A minibinder against a transglutaminase-like protein

The surface this binder covers spans several strands, a short helical stretch and neighbouring loops, where hydrophobic side chains lie among arginines. It belongs to a transglutaminase-like domain-containing protein from Alphaproteobacteria. Every structure and outcome here is a computer prediction, untested by experiment.

Target sequence: MQLKVRHTTRYRYDVPLANAMQQLRLTPEDGPSQKVVEWEIDAPGIARATTYKDAFGNRVHMVSRSEPVEDVEITATGIVDTVNTDGVLGHEPDAVVPPRLYTRVTPLTQSNQAIRRLATHAETHDRISGFHALMHAIREKVDYKIGVTETHAPAASALAAGEGVCQDHAHIFIAATRSIGVPARYVSGYLLLEDEQASEAHHAWAEVLIEGLGWTAFDVSNAICPTDRYVRLTTGLDSRSAAPIRGIRFGGLEENLQVEVDVSQAAFQQQQ

Starting binder, 74 residues: MKKFVEELSDDIFVAKVAEDIIEVIIPDADDIEDEKEVEKLVKKLQKKYPKEKPKIFIVDLLKEGGGIYVTDPD

Co-folded model of the target and the binder:
Amino acid sequence: MQLKVRHTTRYRYDVPLANAMQQLRLTPEDGPSQKVVEWEIDAPGIARATTYKDAFGNRVHMVSRSEPVEDVEITATGIVDTVNTDGVLGHEPDAVVPPRLYTRVTPLTQSNQAIRRLATHAETHDRISGFHALMHAIREKVDYKIGVTETHAPAASALAAGEGVCQDHAHIFIAATRSIGVPARYVSGYLLLEDEQASEAHHAWAEVLIEGLGWTAFDVSNAICPTDRYVRLTTGLDSRSAAPIRGIRFGGLEENLQVEVDVSQAAFQQQQ
Amino acid sequence: MKKFVEELSDDIFVAKVAEDIIEVIIPDADDIEDEKEVEKLVKKLQKKYPKEKPKIFIVDLLKEGGGIYVTDPD
């Protein structure tokens, strides 16, 4: 499938900041489920950005501005060819981060007794069936609902509330998975919505390292393994380290952050 | 240049991701309240790579969306 993405982020600062710096993790990379056809970032300072891959394999543009500004607009646009792998991405033998880093507890992914009880679903001989059961069990306990959890609520708090968004669902899945010693990571990306889907086009889910199979993706919010409707953008330990845009040094007051994401199926291209 | 990761302690990982860029990954960053310990770590890394003079980013540290980076003085 060929997916067209437009991702616009707008910042409004009450106090304009000089020497502001941002890390932009807004470039998807090629992988088993996707190939980037074209991609462009429009942002202040992008032409002079330092670029590198971070420890998690994300493409980073480090942008800076020396002049104080009140408004910043960052737009990422492009086309990605996607394929359905039934969530299976495979092993990453050349990855910088060793799998054991993805077993570490973060503040957003701490477990508790309730999360450990959920994790028992994945403690089966058939790991794949176990993680599907875990995904469904979480979705049954935690309704998808916008505006009911804080942006950085821990997994245990979201589980206790019984409501949350894709970020909360992913954090609960990751916390449960790590509590049984299995590497898990947070993924941010884009989703081509179907009619009557509750989730949003800017989406998040989890990946789990299953022995013998490799990294395998689970979208708790939609209760499926990601398909060719999904674009992977960033990976990390949780939503903080996988954040597409991060302020560095003197992180300014970002009172008015607005994000708009449009994902559509691209028109068929004429063959040349 | 070869990328690598090194575990300094149970919860501190150091990744050299470019010739002049080091990332410090601290999964449970909420337990780090002593900025002196961060400063000691940065100075230790600067001494380890004196020719590269790396920018050092601390991933997941502290204040909302921010990392600490150290620029080389002119």
């Amino acid at each position: 499938m060929q997916l067209k993405v437009r991702h616009t982020t707008r910042y409004r600062y009450d106090v304009p900041l000089a020497n502001a710096m941002q890390q932009l993790r807004l470039t998807p990379e090629d992988g088993p489920s996707q190939k980037v056809v074209e991609w462009e970032i429009d942002a202040p300072g992008i032409a002079r950005a330092t670029t590198y891959k971070d420890a998690f394999g994300n493409r980073v543009h480090m942008v800076s501005r020396s002049e104080p500004v009140e408004d910043v607009e960052i737009t990422a646009t492009g086309i990605v060819d996607t394929v359905n792998t039934d969530g299976v991405l495979g092993h990453e033998p050349d990855a910088v981060v060793p799998p054991r880093l993805y077993t570490r507890v973060t503040p957003l992914t701490q477990s508790n007794q309730a999360i450990r009880r959920l994790a028992t679903h994945a403690e089966t001989h058939d790991r794949i069936s176990g993680f599907h059961a875990l995904m469904h069990a979480i979705r049954e306990k935690v309704d998808y609902k916008i505006g009911v959890t804080e942006t950085h609520a821990p997994a245990a708090s979201a589980l206790a509330a019984g409501e949350g968004v894709c970020q909360d669902h992913a954090h609960i899945f990751i916390a449960a998975t790590r509590s049984i010693g299995v590497p898990a990571r947070y993924v941010s990306g884009y989703l081509l919505l179907e009619d009557e889907q509750a989730s949003e086009a800017h989406h998040a889910w989890a990946e789990v390292l299953i022995e013998g199979l490799g990294w395998t993706a689970f979208d708790v919010s939609n209760a499926i393994c990601p398909t060719d409707r999904y674009v992977r953008l960033t990976t990390g330990l949780d939503s903080r380290s996988a954040a597409p845009i991060r302020g560095i040094r003197f992180g300014g007051l970002e009172e008015n952050l607005q994000v708009e994401v449009d994902v559509s199926q691209a028109a068929f291209q004429q063959q040349q | 240049m070869k990328k690598f990761v090194e575990e300094l302690s149970d919860d501190i990982f150091v990744a050299k991701v470019a010739e002049d860029i080091i990332e410090v990954i601290i999964p449970d960053a909420d337990d780090i309240e002593d900025e002196k310990e961060v400063e000691k770590l940065v100075k230790k890394l600067q001494k380890k790579y004196p020719k590269e003079k790396p920018k050092i980013f601390i991933v997941d540290l502290l204040k909302e969306g921010g990392g600490i980076y150290v620029t080389d003085p002119d």

Mutations always refer to the binder, and each mutant is built on the best design so far and compared with it.

Do D11N and L61E disrupt the binder's association with the target? Result: no, association is predicted to improve. The binder's Asp11 forms a salt bridge with target Arg104, which Asn11 replaces with a hydrogen bond. Neither leucine nor glutamate at loop position 61 holds a steady contact here, so the contacts leave the gain unexplained. Both mutations are kept.

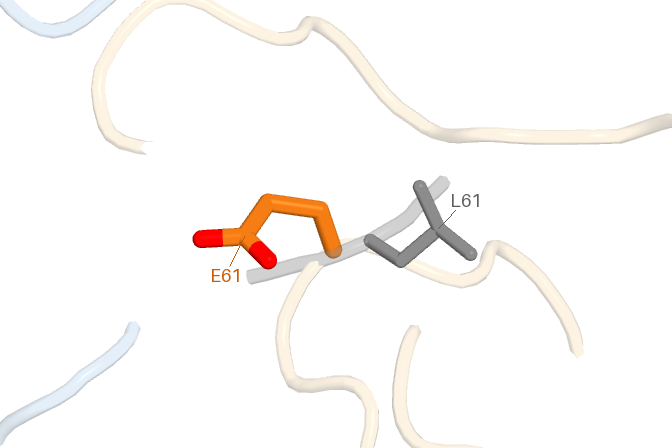
L61E, with no target residue near enough to draw; close-ups show old side chains in gray, new ones in orange and target residues in blue. Throughout, dashed lines are the polar contacts of just the one model drawn; a bond that most other predictions lack is treated as absent in the text.

Do N11Q and D30L impair binding? Result: yes, predicted binding is severely impaired, and the mutant cannot be placed reliably on the target. In the binder's loops, Asn11 hydrogen-bonds to target Arg104 and Asp30 grazes target Pro107. The longer glutamine may misplace its amide, or leucine may suit an exposed loop poorly.

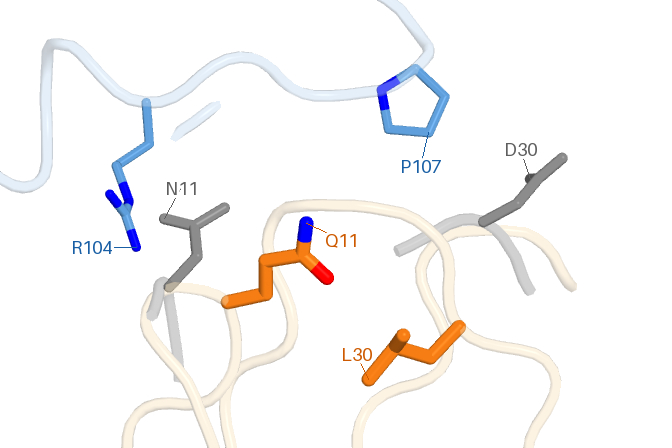
N11Q and D30L beside target Arg104 and Pro107.

Would ordering D60S with I68V give us a better binder? Result: no, a predicted equivalent. Loop position 60 trades a backbone hydrogen bond to target Arg246 for a faint touch. On the fifth strand, valine keeps isoleucine's contact with target Ile248 and meets Arg246 instead of Gln23. This edge seems to tolerate smaller side chains, but we keep neither mutation.

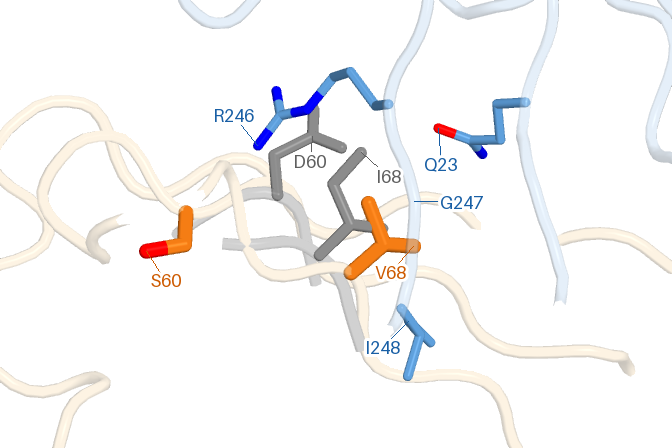
I68V and D60S with target Gln23, Arg246, Gly247 and Ile248.

Say we engineer in F13H and V17I: gain, loss or no real change? Result: a large predicted loss, with no trustworthy bound arrangement. Both sit on the binder's second strand, Phe13 against target Leu101 and Arg104, and Val17 against target Tyr52, Asp54 and Ala55. Histidine offers a smaller, more polar ring, while isoleucine may crowd a snug site. Either could be responsible.

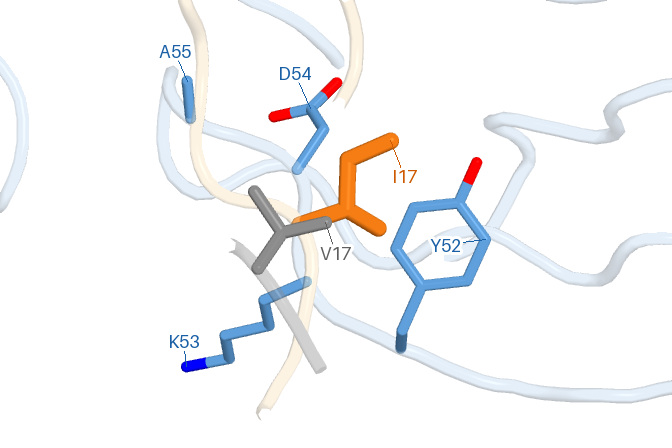
V17I laid onto the earlier design's pose, with target Tyr52, Asp54 and Ala55.

What is the impact of E7D and I25M on binding strength? Result: predicted strength falls sharply, and the docking becomes uncertain. Glu7, on the binder's first strand, pairs with target Arg100 and Arg104; aspartate keeps the charge but may lack the reach. Ile25, on its third strand, rests against target Phe56 and Leu101, where flexible methionine may fit less firmly.

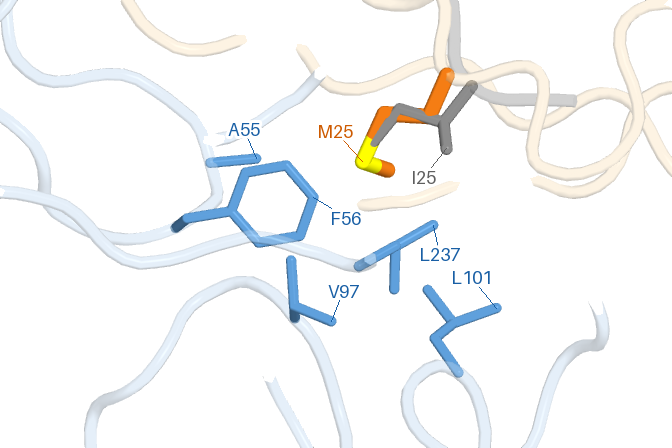
I25M among target Phe56, Val97, Leu101 and Leu237.

If built, would a mutant with E23L and P27F beat the best design so far? Result: probably not; it is predicted to fall far short, with no convincing placement. The binder's Glu23, on the third strand, lies near the like charge of target Asp54 but hydrogen-bonds to the backbone of target Ala55. Leucine removes both the repulsion and the bond. Phenylalanine may also be too bulky where the binder's Pro27 nestles against target Arg104 and Leu237.

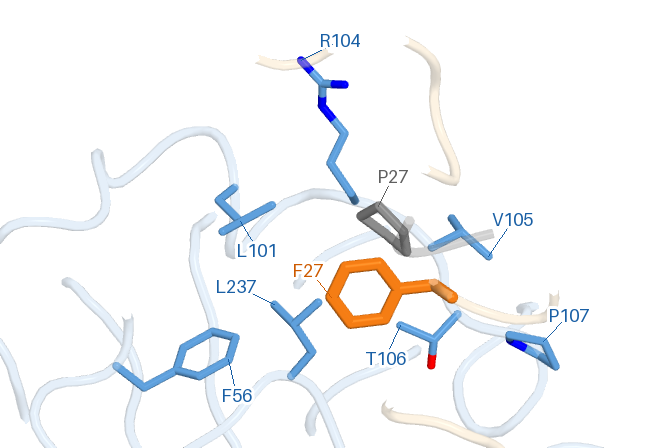
P27F laid onto the earlier design's pose, with target Leu101, Arg104 and Leu237.

Do F13Q and V70M disrupt association? Result: yes, predicted association is badly disrupted, leaving no dependable model of the complex. The binder's Val70, on the fifth strand, has no steady target contact at this stage. That points suspicion at losing the Phe13 ring from target Leu101 and Arg104, although an effect of methionine cannot be excluded.

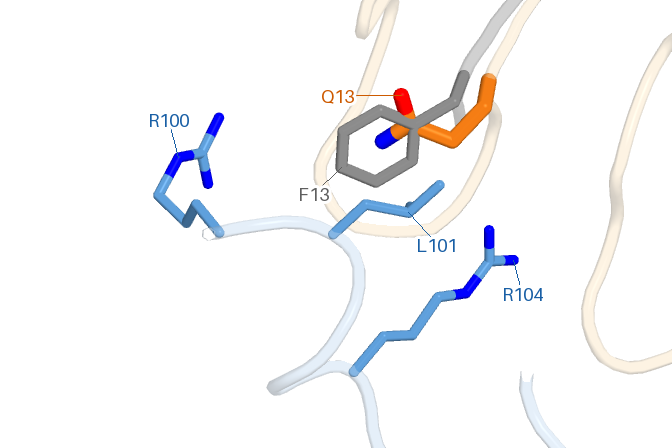
F13Q beside target Arg100, Leu101 and Arg104.

Do V17E and E64Q impair binding? Result: yes, predicted binding suffers heavily, and the binder's position is unresolved. Its loop residue Glu64 only brushes target Phe250, whereas its Val17 sits against target Tyr52, Asp54 and Ala55. Glutamate there would bring extra length and a negative charge next to an aspartate, making it the likelier cause.

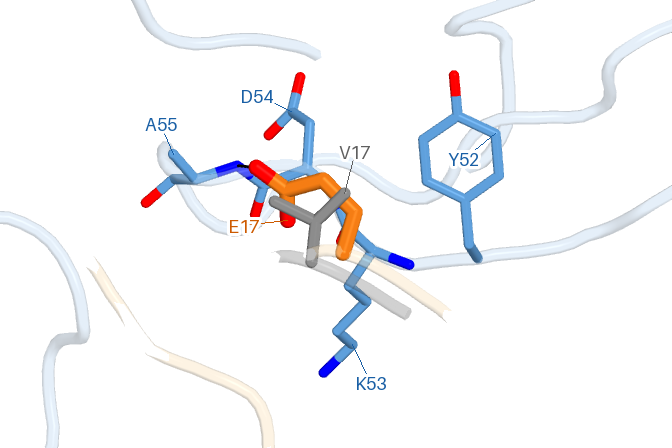
V17E beside target Tyr52, Asp54 and Ala55.

Would ordering K3R with V59S give us a better binder? Result: yes, a better one by prediction. Near the binder's N-terminus, Lys3 leans on target Val96. Arginine keeps that contact, lies along target Lys53 and hydrogen-bonds to the backbone of Lys53 and Asp54, a job its guanidinium group suits well. On the fourth strand, Ser59 skims target Arg246 where valine had no steady partner, and the binder's Val5 gains target Val97. The new hydrogen bonds plausibly explain the gain, though they are not tested alone. Both mutations are kept.

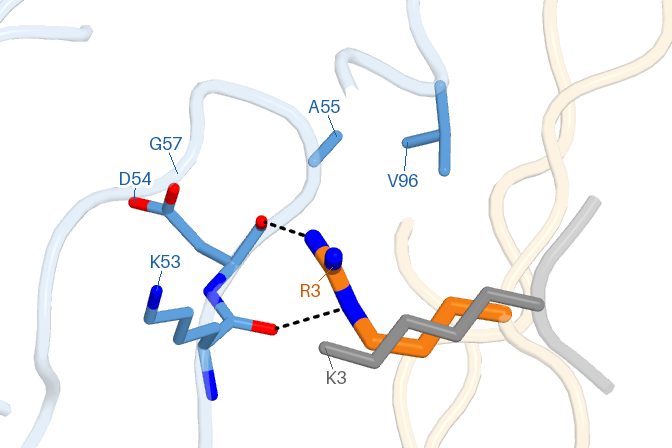
K3R with target Lys53, Asp54 and Val96.

Suppose we introduce F13W and F57L: gain, loss or no real change? Result: no real change is predicted. Trp13 extends phenylalanine's coverage of target Leu101 and Arg104 to Pro98 and Arg100. On the fourth strand, Leu57 keeps target Met62 but loses Ile248. The binder's Val5 gains target Ala55, while its Asn11 loses the bond to Arg104 and its Ile25 leaves Leu101. Gains and losses may cancel, and neither mutation is kept.

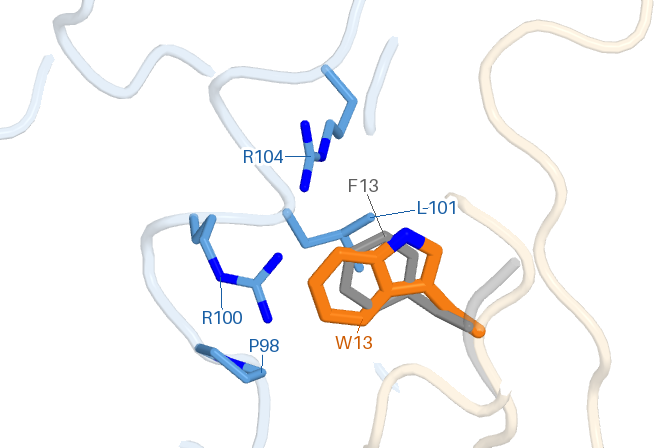
F13W with target Pro98, Arg100, Leu101 and Arg104.

How do L8Y and F13W affect binding strength? Result: predicted strength increases. Trp13 again spreads over target Pro98, Arg100, Leu101 and Arg104, this time with the binder's Phe57 retained. Position 8, on the first strand, has no steady contact as leucine or tyrosine. The binder's Asn11 loses its bond to target Arg104, and its Arg3 no longer lies along target Lys53. The broader ring is an appealing explanation, but tyrosine could contribute indirectly. Both mutations are kept.

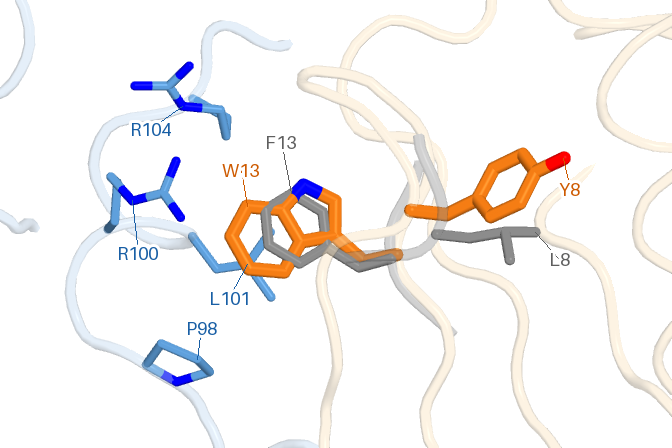
F13W and L8Y, with target Pro98, Arg100, Leu101 and Arg104.

Would a mutant carrying E23Y and Y69A beat the best design so far? Result: probably not; it is predicted to fall well behind, with no credible docking. The binder's Glu23 forms a salt bridge with target Arg25 as well as its bond to the Ala55 backbone, and tyrosine cannot supply that charge. The binder's Tyr69, on the fifth strand, only grazes target Arg249, though trimming it might affect the fold.

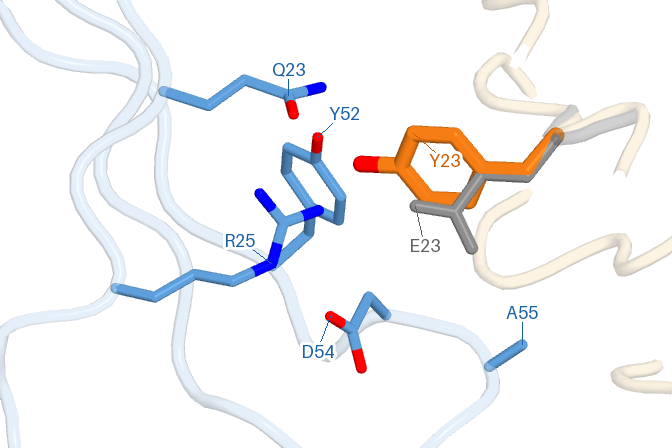
E23Y laid onto the earlier design's pose, with target Arg25, Asp54 and Ala55.

Do D28S and G65D disrupt association? Result: no, predicted association is essentially unaffected. Serine, like aspartate, skims target Val105 and Pro107, and Asp65 adds a faint touch on target Arg249. The binder's Asn11 gains contact with target Arg104, while its Asp30 and Glu61 lose target Pro107 and Arg240 respectively. The mutated loop positions appear peripheral, and neither mutation is kept.

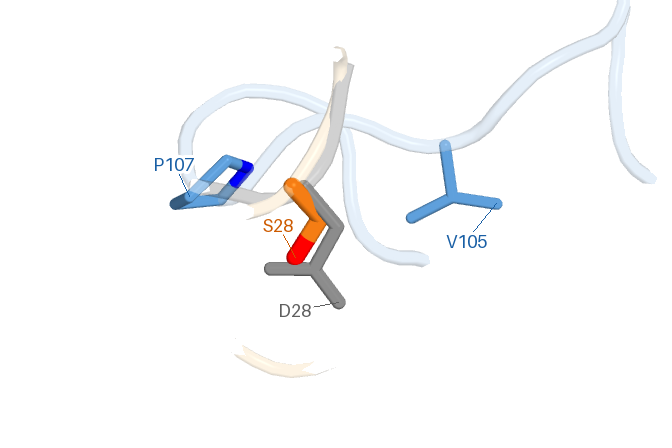
D28S beside target Val105 and Pro107.

Do F57L and G67F impair binding? Result: no, predicted binding is left intact. Where the binder's Phe57 presses against target Met62 and Ile248, leucine only brushes Gln23, Tyr52 and Met62. The new loop ring, Phe67, makes just glancing contacts with target Arg246, Gly247 and Arg249. The binder's Ser59 gains a hydrogen bond to Arg246, and its Glu61 loses contact with Arg240. With no net benefit, neither mutation is kept.

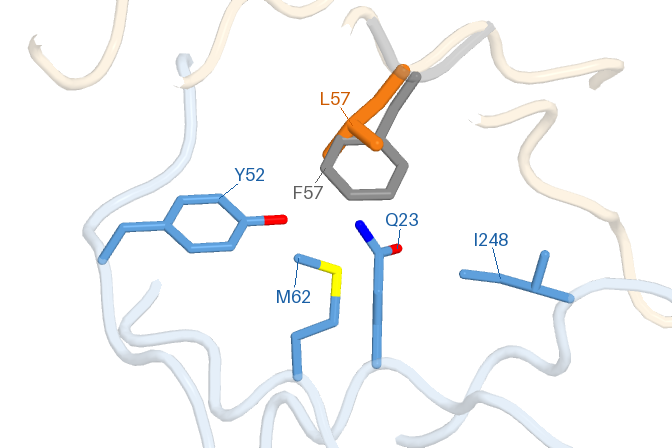
F57L with target Gln23, Tyr52, Met62 and Ile248.

Would ordering E7L with P27K give us a better binder? Result: no, a far worse one is predicted. Leu7 gives up glutamate's salt bridge to target Arg100 and merely grazes Arg104. Lys27 replaces proline's fit against target Arg104 and Leu237 with a positive charge near that arginine. The binder shifts: its Tyr69 meets target Met21, but its Arg3 loses its bonds to the target backbone and its Trp13 leaves Pro98. Both mutations make the binder less negative beside arginines, which probably hurts.

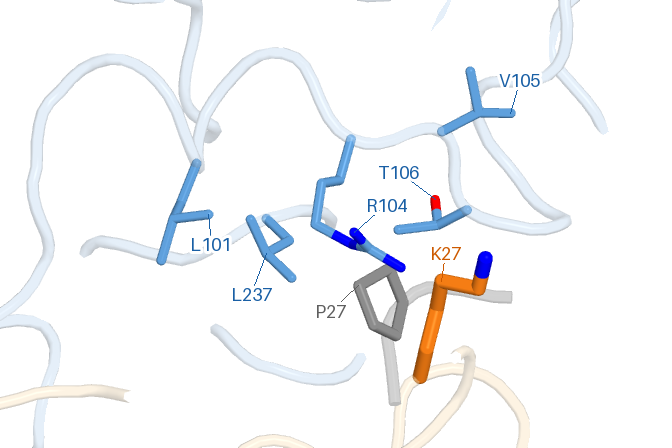
P27K with target Leu101, Arg104 and Leu237.

Say we make R3Q and E61D: gain, loss or no real change? Result: no real change in predicted binding. Gln3 retains the hydrogen bond to the backbone of target Lys53, though it loses Asp54 and Val96. The binder's Glu61 by now forms a salt bridge with target Arg240, and aspartate preserves it. Each replacement seems to do enough of the old job, but neither is kept.

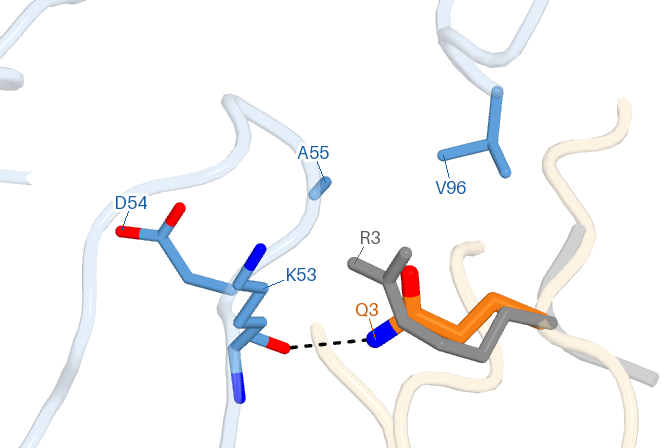
R3Q with target Lys53, Asp54 and Val96.

What do D30Y and F57Q do to binding strength? Result: predicted strength decreases. Tyr30 keeps aspartate's contact with target Pro107, adds Leu108 and Arg240, and hydrogen-bonds to Asp238. Gln57 exchanges phenylalanine's hydrophobic contacts with target Met62 and Ile248 for hydrogen bonds to Gln23 and Tyr52. The binder's Val5 also gains target Ala55. New contacts need not help: polar groups pay to shed water, and losing hydrophobic cover or the negative charge may outweigh them. Neither mutation is kept.

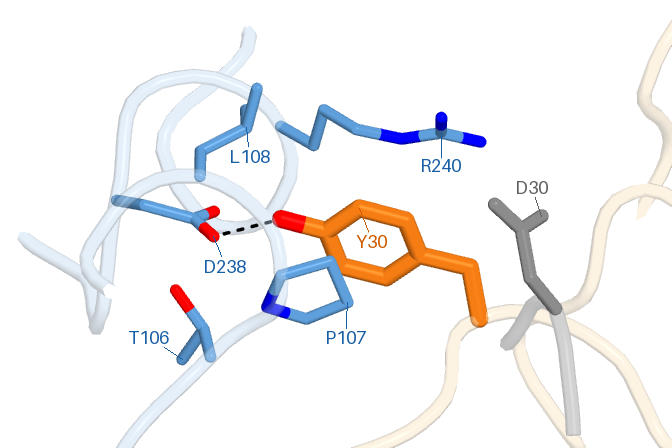
D30Y, with the old binder laid onto the new pose, beside target Pro107, Leu108, Asp238 and Arg240.

The best design overall is the one reached with L8Y and F13W, which also carries K3R, D11N, V59S and L61E. Its interface is confidently modelled, and it is predicted to bind far better than the start.

Final binder: MKRFVEEYSDNIWVAKVAEDIIEVIIPDADDIEDEKEVEKLVKKLQKKYPKEKPKIFISDELKEGGGIYVTDPD

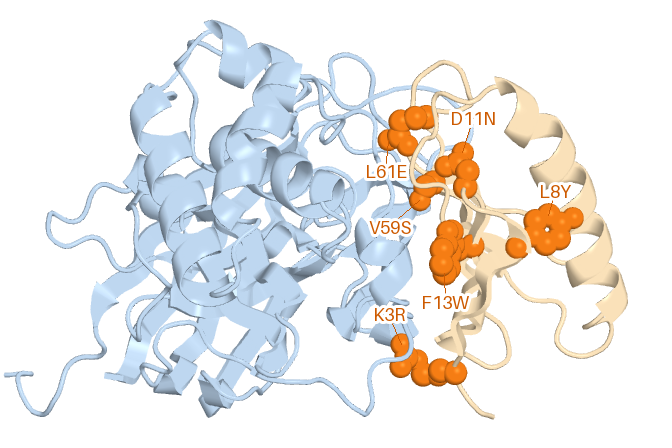
The whole final complex, with the target pale blue, the binder pale orange and side chains that differ from the start as orange spheres.

So what does this target want? Since the mutations come in pairs, individual preferences remain inferences. The predictions favor a hydrophobic centre: a large aromatic ring at binder position 13 over target Leu101 and Arg104, compact valine at 17 against Tyr52 and Ala55, isoleucine at 25 against Phe56 and Leu101, and proline at 27 beside Leu237. A hydrophobic side chain at binder position 57 covers target Met62. The binder's Val5, Ile21, Ile68 and Val70 extend this modelled surface.

Around it, the predictions favor acids facing the target's arginines: the binder's Glu7 with Arg100, Asp10 with Arg104, Glu23 with Arg25, and either acid at 61 with Arg240. Binder position 3 suits a long hydrogen-bond donor that reaches the backbone of target Lys53.

They argue against smaller polar residues at binder position 13, extra bulk or charge at 17 and 27, replacing either Glu7 or Glu23, and trading hydrophobic cover at 57 for hydrogen bonds.